# A nanobody against the glucose-specific IIA subunit of the PTS transporter

The target is the PTS system glucose-specific transporter subunit IIA from Eubacteriales, a protein that relays phosphate during bacterial sugar uptake. The face covered by the binder has a nonpolar middle, with Phe68, Ile75, Val66 and Met43, and two histidines, His72 and His87, close by. Charged residues surround it: Glu83, Glu69, Asp35 and Asp91 are acidic, and Lys63 is basic.

Target: MGLFDIFKKSKQEESAKGIVSPTNGELLDISKVPDEVFSTKMMGDGFAIKSTDGVIVSPVDGKIGVVFETKHAIIIESKEGKEILLHLGIDTVNLKGEGFEVFVNVGDEVKAGDKLVKMDLPFIEANAKSSISPVIFTNLESNESIKVTEGPVNAGEAGKVEIVK

The binder is a nanobody, numbered sequentially along the chain shown, not by an antibody scheme.

Starting nanobody: QVQLVESGGGLVQAGGSLRLSCAASGSSLNIVAMGWYRQAPGKQREVVATSADGGKTYYADSVKGRFTISRDNDKNTVDLQMNNLKPEDTADYYCRAFVESRGSPLLLYWGQGTQVTVSS

Computed backbone of the complex, before any changes:
Amino acid sequence: MGLFDIFKKSKQEESAKGIVSPTNGELLDISKVPDEVFSTKMMGDGFAIKSTDGVIVSPVDGKIGVVFETKHAIIIESKEGKEILLHLGIDTVNLKGEGFEVFVNVGDEVKAGDKLVKMDLPFIEANAKSSISPVIFTNLESNESIKVTEGPVNAGEAGKVEIVK
Amino acid sequence: QVQLVESGGGLVQAGGSLRLSCAASGSSLNIVAMGWYRQAPGKQREVVATSADGGKTYYADSVKGRFTISRDNDKNTVDLQMNNLKPEDTADYYCRAFVESRGSPLLLYWGQGTQVTVSS
Repeated sequence: MGLFDIFKKSKQEESAKGIVSPTNGELLDISKVPDEVFSTKMMGDGFAIKSTDGVIVSPVDGKIGVVFETKHAIIIESKEGKEILLHLGIDTVNLKGEGFEVFVNVGDEVKAGDKLVKMDLPFIEANAKSSISPVIFTNLESNESIKVTEGPVNAGEAGKVEIVK
Repeated sequence: QVQLVESGGGLVQAGGSLRLSCAASGSSLNIVAMGWYRQAPGKQREVVATSADGGKTYYADSVKGRFTISRDNDKNTVDLQMNNLKPEDTADYYCRAFVESRGSPLLLYWGQGTQVTVSS
């Protein structure tokens, strides 16, 4: 076992800037989103989150590409060239921005774990279909898919969401 | 059911200008954002500029100051004025619409694309 093997192992671990969990709460398989367009992957492969505190952080290093006027969705362009749609809740466009506090602007650079938005979960659950929020990778290559380890997570936690080939 | 039709692509010399236009049509046109993306041969499709409701715009660093996105919500069109074009701007350019209405999820639509070639 040579020094190069130790270097490769350490470098791989240090450079494993993957996808982090975007909330405190629970990660879910995309099939559990209560909306068929998302759950059947018509918008792309991904996963879902059910936040416990409404705090949503960036899952990647990147730049904010779109902040919808209704604040219910954000698009992030990752440094690795992936486009990620954070769609906050289901039928939340109809809230017209109520229940969301956004902390970023279009063009902002973000790091994985940076706070993006606060969802008012009681308000959203009372006035929209669900607070379950799909996280969609809209430009995966045909040989790529998303693997999620379902279950409880902390915001910024690595190793639970992977792009697999 | 949204259809996007791009126009305005073509061959232009470096330093020149082009104006791309995209018109959205269909039976359910609650468009909440539109944008322009591009894909050079052998590269992944990348965002060029977006315009959301409320007038907020985004530009990729490589085009900022040279390109201007403008949107007409009454006509459901989005234009991209491209000035001071460079050979690295050569790509297929795609219009995109983000559509969401009551009782429906956010839907993403692509146009068929228009080719821009910038010769040196």

At the start, the binder's Arg96 forms a salt bridge with target Glu83, and its Asp61 forms one with Lys63. Binder residues Val32, Phe98 and Leu106 lie against Phe68, while Glu100 hydrogen-bonds to both histidines.

All structures and binding changes described here are computed predictions, not laboratory measurements. Each design is compared with the best design so far, and only a design that ranks better replaces it.

1. What happens with Gly54Met + Arg102Lys + Leu107Val, one substitution in CDR2 and two in CDR3? Result: the design is inferior by the score, and the starting nanobody stays in place. Before the change, Gly54 only grazes target Glu69, Arg102 rests against Asn94, and Leu107 lightly touches Val37 and Met43. The model gives no reliable placement for the new side chains, so the contacts cannot say which substitution hurts.

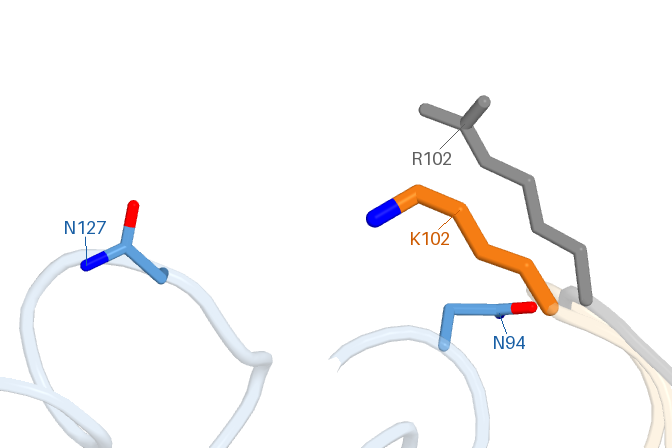
Arg102Lys, with the old side chain in gray, the new one in orange and target residues Asn94 and Asn127 in blue. Dashes in these pictures mark polar contacts in a single prediction; only those that persist from model to model count as bonds in the text.

2. Can two glutamines serve here, as Asp53Gln + Leu108Gln in CDR2 and CDR3? Result: computed binding goes down by a large margin, and the design is dropped. Asp53 sits beside target Glu69, a pairing of like charges, and Leu108 lies against Met43 and Thr138. The new interface is not reliably placed. Putting a polar side chain where Leu108 meets Met43 may be part of the problem, but the two substitutions are not separated.

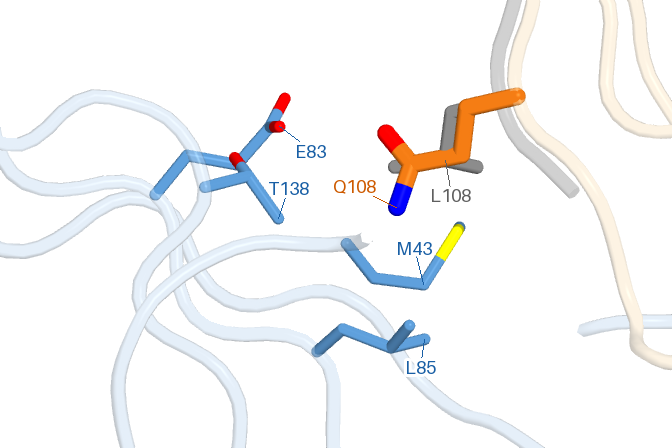
Leu108Gln, laid onto the earlier design's pose, near target residues Met43, Glu83, Leu85 and Thr138.

3. What if a CDR2 charge is reversed, with Lys56Asp? Result: the design ranks far better and becomes the best design so far. Lys56 makes only slight contact with target Asn105, whereas Asp56 rests against Val106. Elsewhere, Glu100 loses its hydrogen bond to His87. A negative charge seems to suit this position better than a positive one, though the contacts shown do not account for so large a gain.

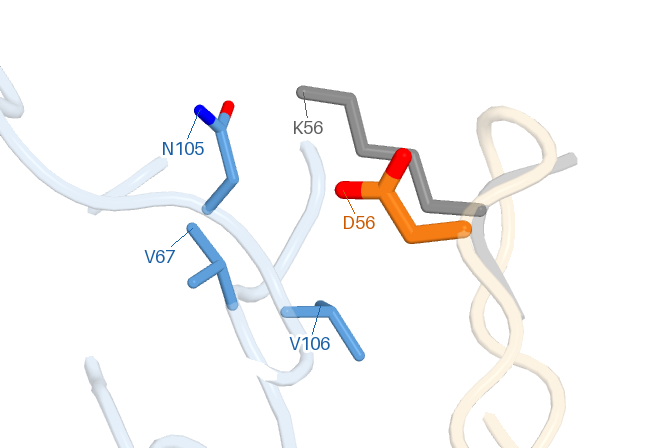
Lys56Asp, near target residues Val67, Asn105 and Val106.

4. Does a long, positive side chain help near an acidic target residue, in Gly54Arg + Ser104Leu? Result: the design ranks far worse and is not kept. Arg54 does settle against target Glu69, which Gly54 only brushed, and Glu100 regains its hydrogen bond to His87. Position 104 has no steady target contact before or after. Opposite charges at Glu69 look favorable on paper, so these contacts do not explain the loss.

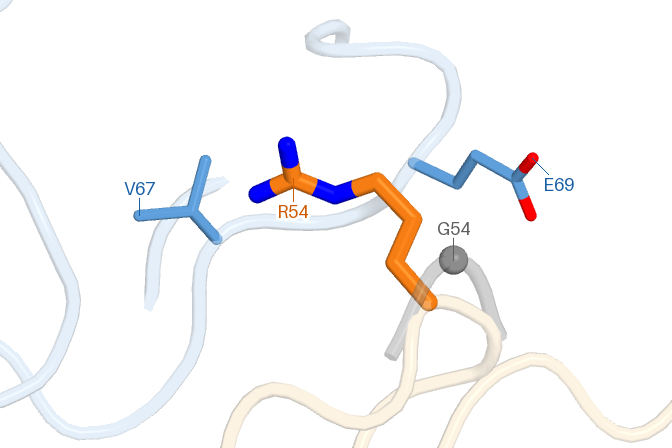
Gly54Arg, near target residues Val67 and Glu69.

5. Is it the charge or the shape of Asp56 that counts? Asp56Asn keeps nearly the same size but removes the charge. Result: predicted binding falls sharply, and Asp56 stays. Asn56 makes only light contact with target Val67, Glu69 and Val106, despite new hydrogen bonds from the Gly54 backbone to Glu69 and from Glu100 to His87. The negative charge therefore probably matters, although no contact shows a charged partner for it.

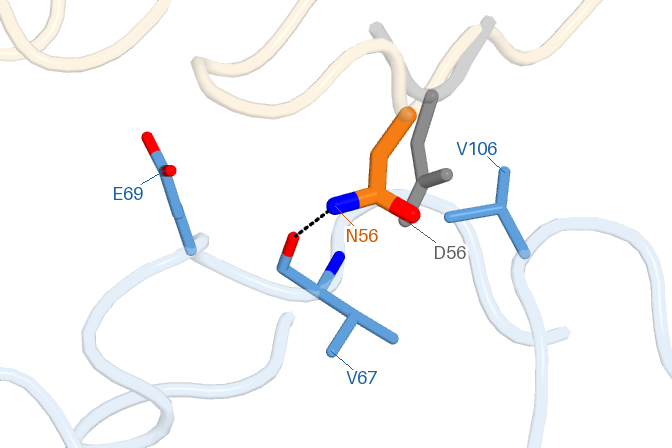
Asp56Asn, near target residues Val67, Glu69 and Val106.

6. How does the same CDR2 change fare in company, as Asp56Asn + Pro105Lys + Leu108Glu? Result: this design too is far inferior by the score, and it is set aside. Before the change, Asp56 lies against target Val106, Pro105 against Asp35, Val37 and Phe38, and Leu108 against Met43 and Thr138. None of the replacements is placed reliably. Losing the charge at 56 was costly by itself and may weigh here again; the separate effects of Lys105 and Glu108 stay unknown.

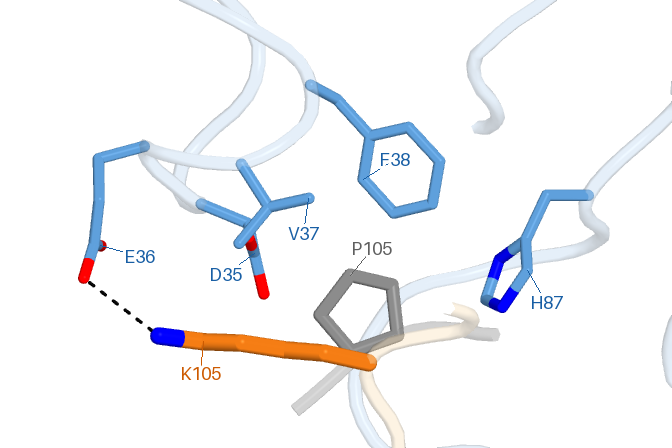
Pro105Lys, near target residues Asp35, Glu36, Val37, Phe38 and His87.

7. Can CDR1 take a proline, through Val32Pro? Result: the design ranks better and is carried forward. Both Val32 and Pro32 rest against target Phe68, so the nonpolar match is kept. Tyr58 also gains contact with Ile64, and Leu107 with Val37, while Glu100 loses its hydrogen bond to His72. The added nonpolar contacts may outweigh that loss, but this is only an inference.

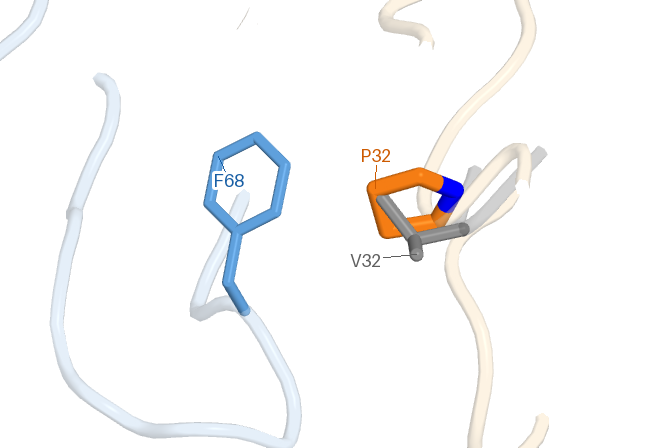
Val32Pro, near target residue Phe68.

8. What do a lost hydroxyl and an added charge do together, in Tyr58Phe + Pro105Lys? Result: computed binding goes up, and both substitutions are kept. Phe58 keeps all of Tyr58's contacts, with target Lys63, Ile64, Gly65, Glu77 and Val106. Pro105 had lain against Asp35, Val37 and Phe38; Lys105 instead forms salt bridges with Asp35 and Asp91. Ser104 gains a hydrogen bond to Asn94, while Thr50 loses contact with Val66 and Glu100 with Val93. A positive charge suits this acidic patch, but the gain belongs to the pair.

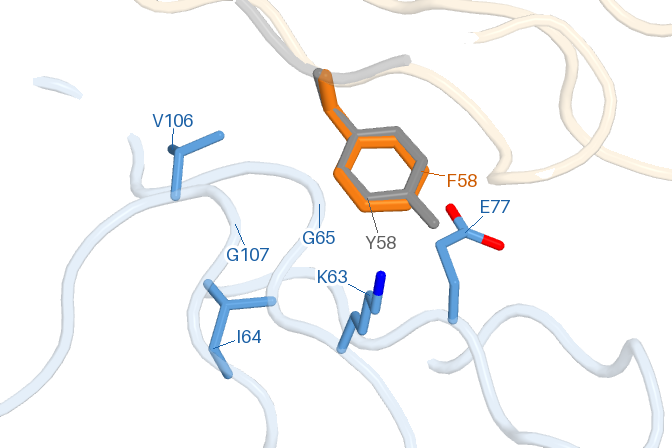
Tyr58Phe, near target residues Lys63, Ile64, Gly65, Glu77, Val106 and Gly107.

9. Can three substitutions reshape the middle of the interface, as Ala33Val + Phe98Leu + Glu100Tyr? Result: the design is superior by the score and becomes the best design so far. Ala33 touches target Phe68; Val33 reaches Val66 as well. Leu98 keeps Phe68 but gives up Met43 and Ile75. Glu100 had only grazed Val93, whereas Tyr100 hydrogen-bonds to His72 and His87 and lies against His72 and Val93. Gln44 loses its contacts with Glu80, Gly81 and Lys82. An aromatic, polar tyrosine plausibly suits the histidines, though the three effects are not separated.

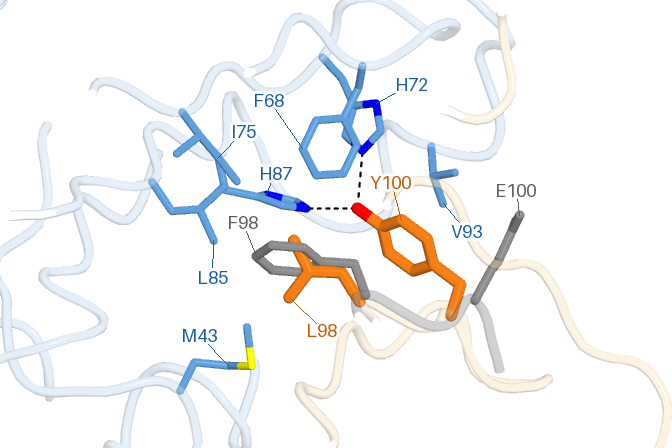
Phe98Leu and Glu100Tyr, near target residues Met43, Phe68, His72, Ile75, Leu85, His87 and Val93.

10. Does the interface need the charge at CDR3 position 96? Arg96Ile tests it alone. Result: the design ranks far worse, and Arg96 stays. Arg96 forms a salt bridge with target Glu83, which isoleucine cannot make. The new side chain has no reliable placement, but the lost charge pairing is a likely cause.

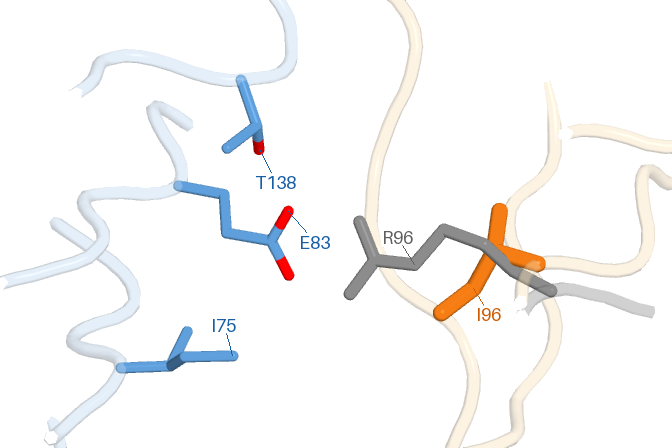
Arg96Ile, near target residues Ile75, Glu83 and Thr138.

11. What if that charge is reversed amid other changes, in Val33Trp + Thr57Met + Arg96Glu? Result: predicted binding again drops by a large margin, and nothing is kept. Val33 had rested against target Val66 and Phe68, Thr57 had lightly touched Val106, and Arg96 had paired with Glu83. The new contacts are not modelled reliably. Glu96 would set like charges near each other, a plausible handicap, but Trp33 and Met57 may contribute.

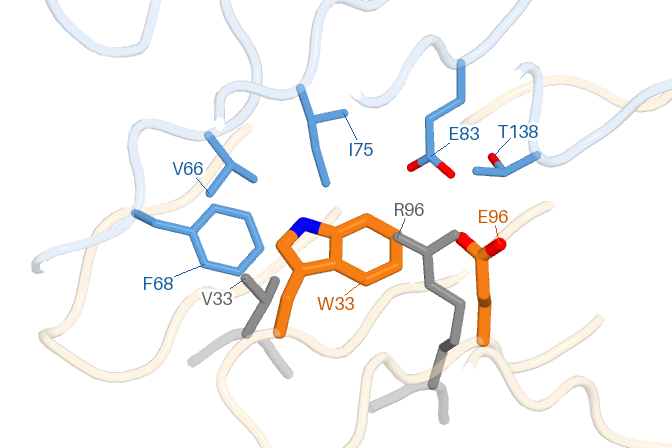
Val33Trp and Arg96Glu, near target residues Val66, Phe68, Ile75, Glu83 and Thr138.

12. Does the branching of a nonpolar side chain matter in CDR3, with Leu108Ile? Result: the design ranks about level, so Leu108 stays. Both side chains lie against target Met43, and Ile108 adds Thr138, while Leu98 loses its contact with Phe68. The two residues are similar in size and polarity, which fits the small effect.

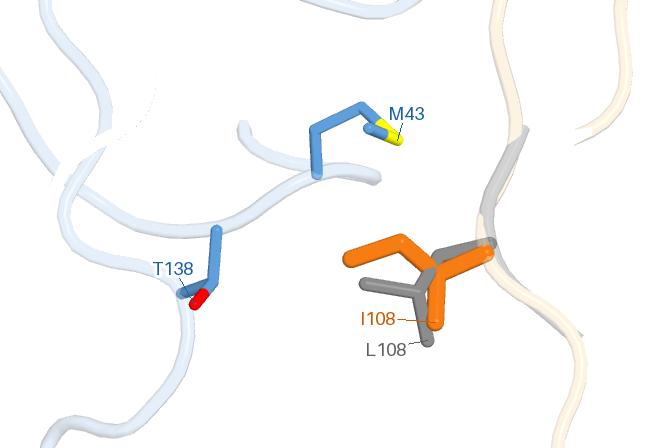
Leu108Ile, near target residues Met43 and Thr138.

13. Is there use for a larger, charged residue at position 104, as Ser104Arg? Result: there is no clear change by the score, and Ser104 is retained. Ser104 touches target Asp91 and hydrogen-bonds to Asn94; Arg104 rests against Asn94 but shows no salt bridge with Asp91. The larger side chain's contact may roughly offset the lost hydrogen bond.

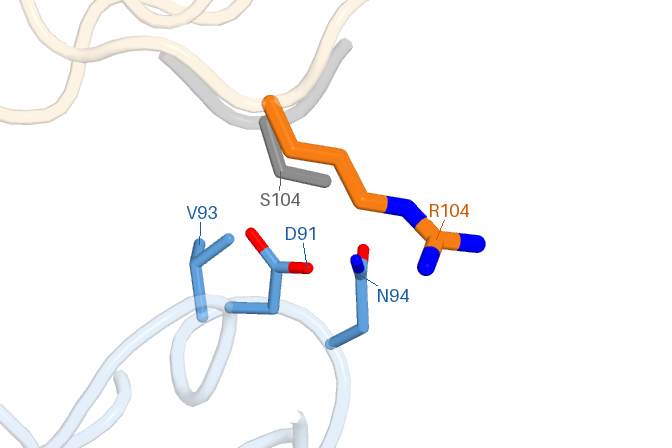
Ser104Arg, near target residues Asp91, Val93 and Asn94.

14. What happens when two earlier residues return beside a new charge, in Gly54Asp + Phe58Tyr + Leu98Phe? Result: the design ranks lower and is not adopted. Asp54 only grazes target Glu69, Tyr58 keeps Phe58's contacts, and Phe98 adds Met43 and Ile75 to Phe68. Gln44 gains hydrogen bonds to Lys82 and the Glu80 backbone, and the Arg45 backbone gains one to Asn139. However, Thr50 loses its hydrogen bond to the Gly65 backbone, and Tyr100 loses the one to His87. Those losses may matter, but no single substitution can be blamed.

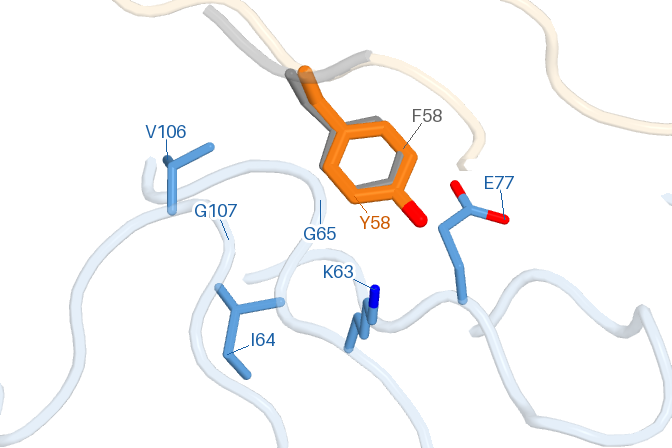
Phe58Tyr, near target residues Lys63, Ile64, Gly65, Glu77, Val106 and Gly107.

15. Can a bulky aromatic at the edge of CDR2 find more to hold, with Thr57Tyr? Result: computed binding is essentially unchanged, and Thr57 stays. Both residues make only slight contact with target Val106, while Lys105 no longer rests against Asp35. With so little contact at 57 either way, a small effect is unsurprising.

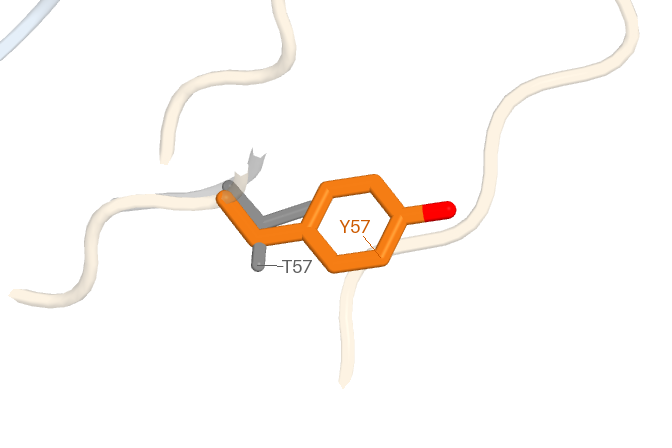
Thr57Tyr, with no target residue close enough to be drawn.

16. Are prolines tolerated in both CDR2 and CDR3, as Gly54Pro + Leu98Pro? Result: the design is much inferior by the score and is rejected. Gly54 had only brushed target Glu69, while Leu98 had lain against Phe68. Neither proline is placed reliably. Losing leucine's nonpolar contact could contribute, but the pair leaves the cause open.

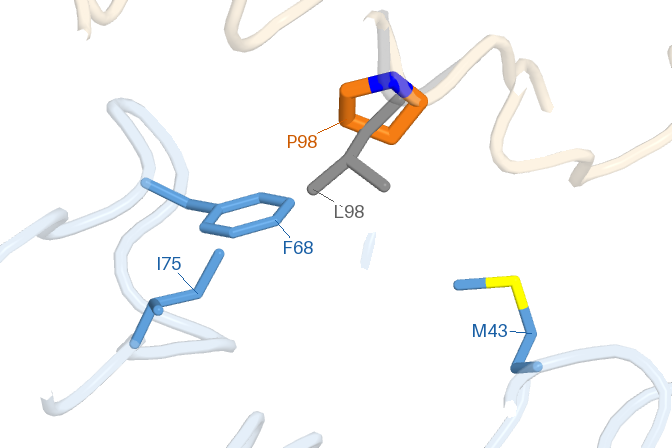
Leu98Pro, laid onto the earlier design's pose, near target residues Met43, Phe68 and Ile75.

17. Can acidic residues sit at both 54 and 100, in Gly54Asp + Tyr100Glu? Result: the design ranks far worse, and the best design so far is unchanged. Asp54 comes close to target Glu69, which has the same charge. Glu100 loses Tyr100's hydrogen bonds to His72 and His87 and only grazes Val93. Gln44 regains contacts with Glu80, Gly81 and Lys82, but Thr50, Ser104 and Leu106 each lose one. The lost histidine contacts and the like charges both fit the drop, with their shares unknown.

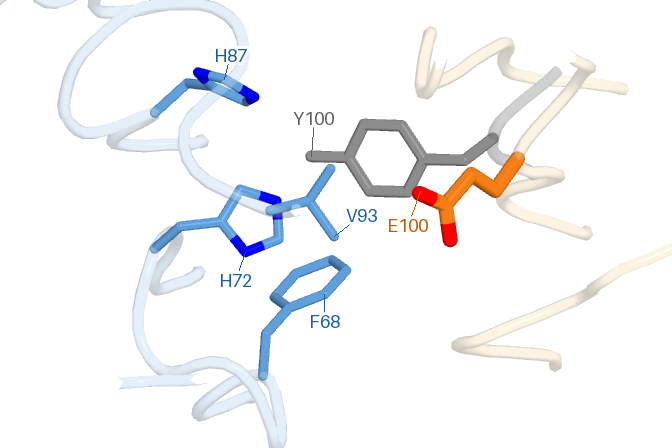
Tyr100Glu, near target residues Phe68, His72, His87 and Val93.

The overall best is the design from trial 9, which ranks far better than the starting nanobody. It carries Val32Pro + Ala33Val + Lys56Asp + Tyr58Phe + Phe98Leu + Glu100Tyr + Pro105Lys.

Final nanobody: QVQLVESGGGLVQAGGSLRLSCAASGSSLNIPVMGWYRQAPGKQREVVATSADGGDTFYADSVKGRFTISRDNDKNTVDLQMNNLKPEDTADYYCRALVYSRGSKLLLYWGQGTQVTVSS

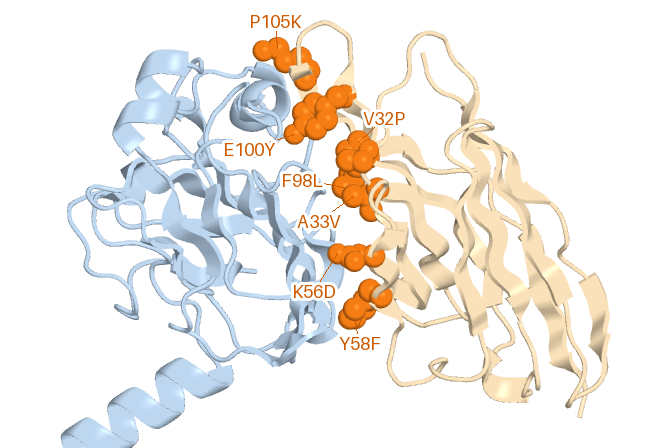
The whole final complex, with the target in pale blue, the binder in pale orange and the side chains that differ from the start as orange spheres.

## What this target wants from a binder

The predictions favor a nonpolar center with well-placed charges around it. The clearest evidence comes from single substitutions. Position 96 needs arginine's positive charge for target Glu83, and isoleucine is costly there. Position 56 favors aspartate over both lysine and asparagine, although its benefit is not fully explained.

Around Phe68, Val66 and Met43, nonpolar side chains serve at binder positions 32, 33, 98, 106 and 108. Proline works at 32, and leucine and isoleucine are nearly equal at 108. Polar or acidic replacements at 108 appear only in losing combinations, as does proline at 98.

Other lessons are more tentative. Tyrosine at 100 suits His72 and His87, and lysine at 105 suits Asp35 and Asp91, but each arrived in a winning group. Position 58 takes an aromatic residue, with no clear verdict between phenylalanine and tyrosine. Every design that replaces Gly54 ranks worse, always alongside other changes, so keeping glycine is the cautious choice. Positions 57 and 104 offer little to gain from the larger side chains tried alone.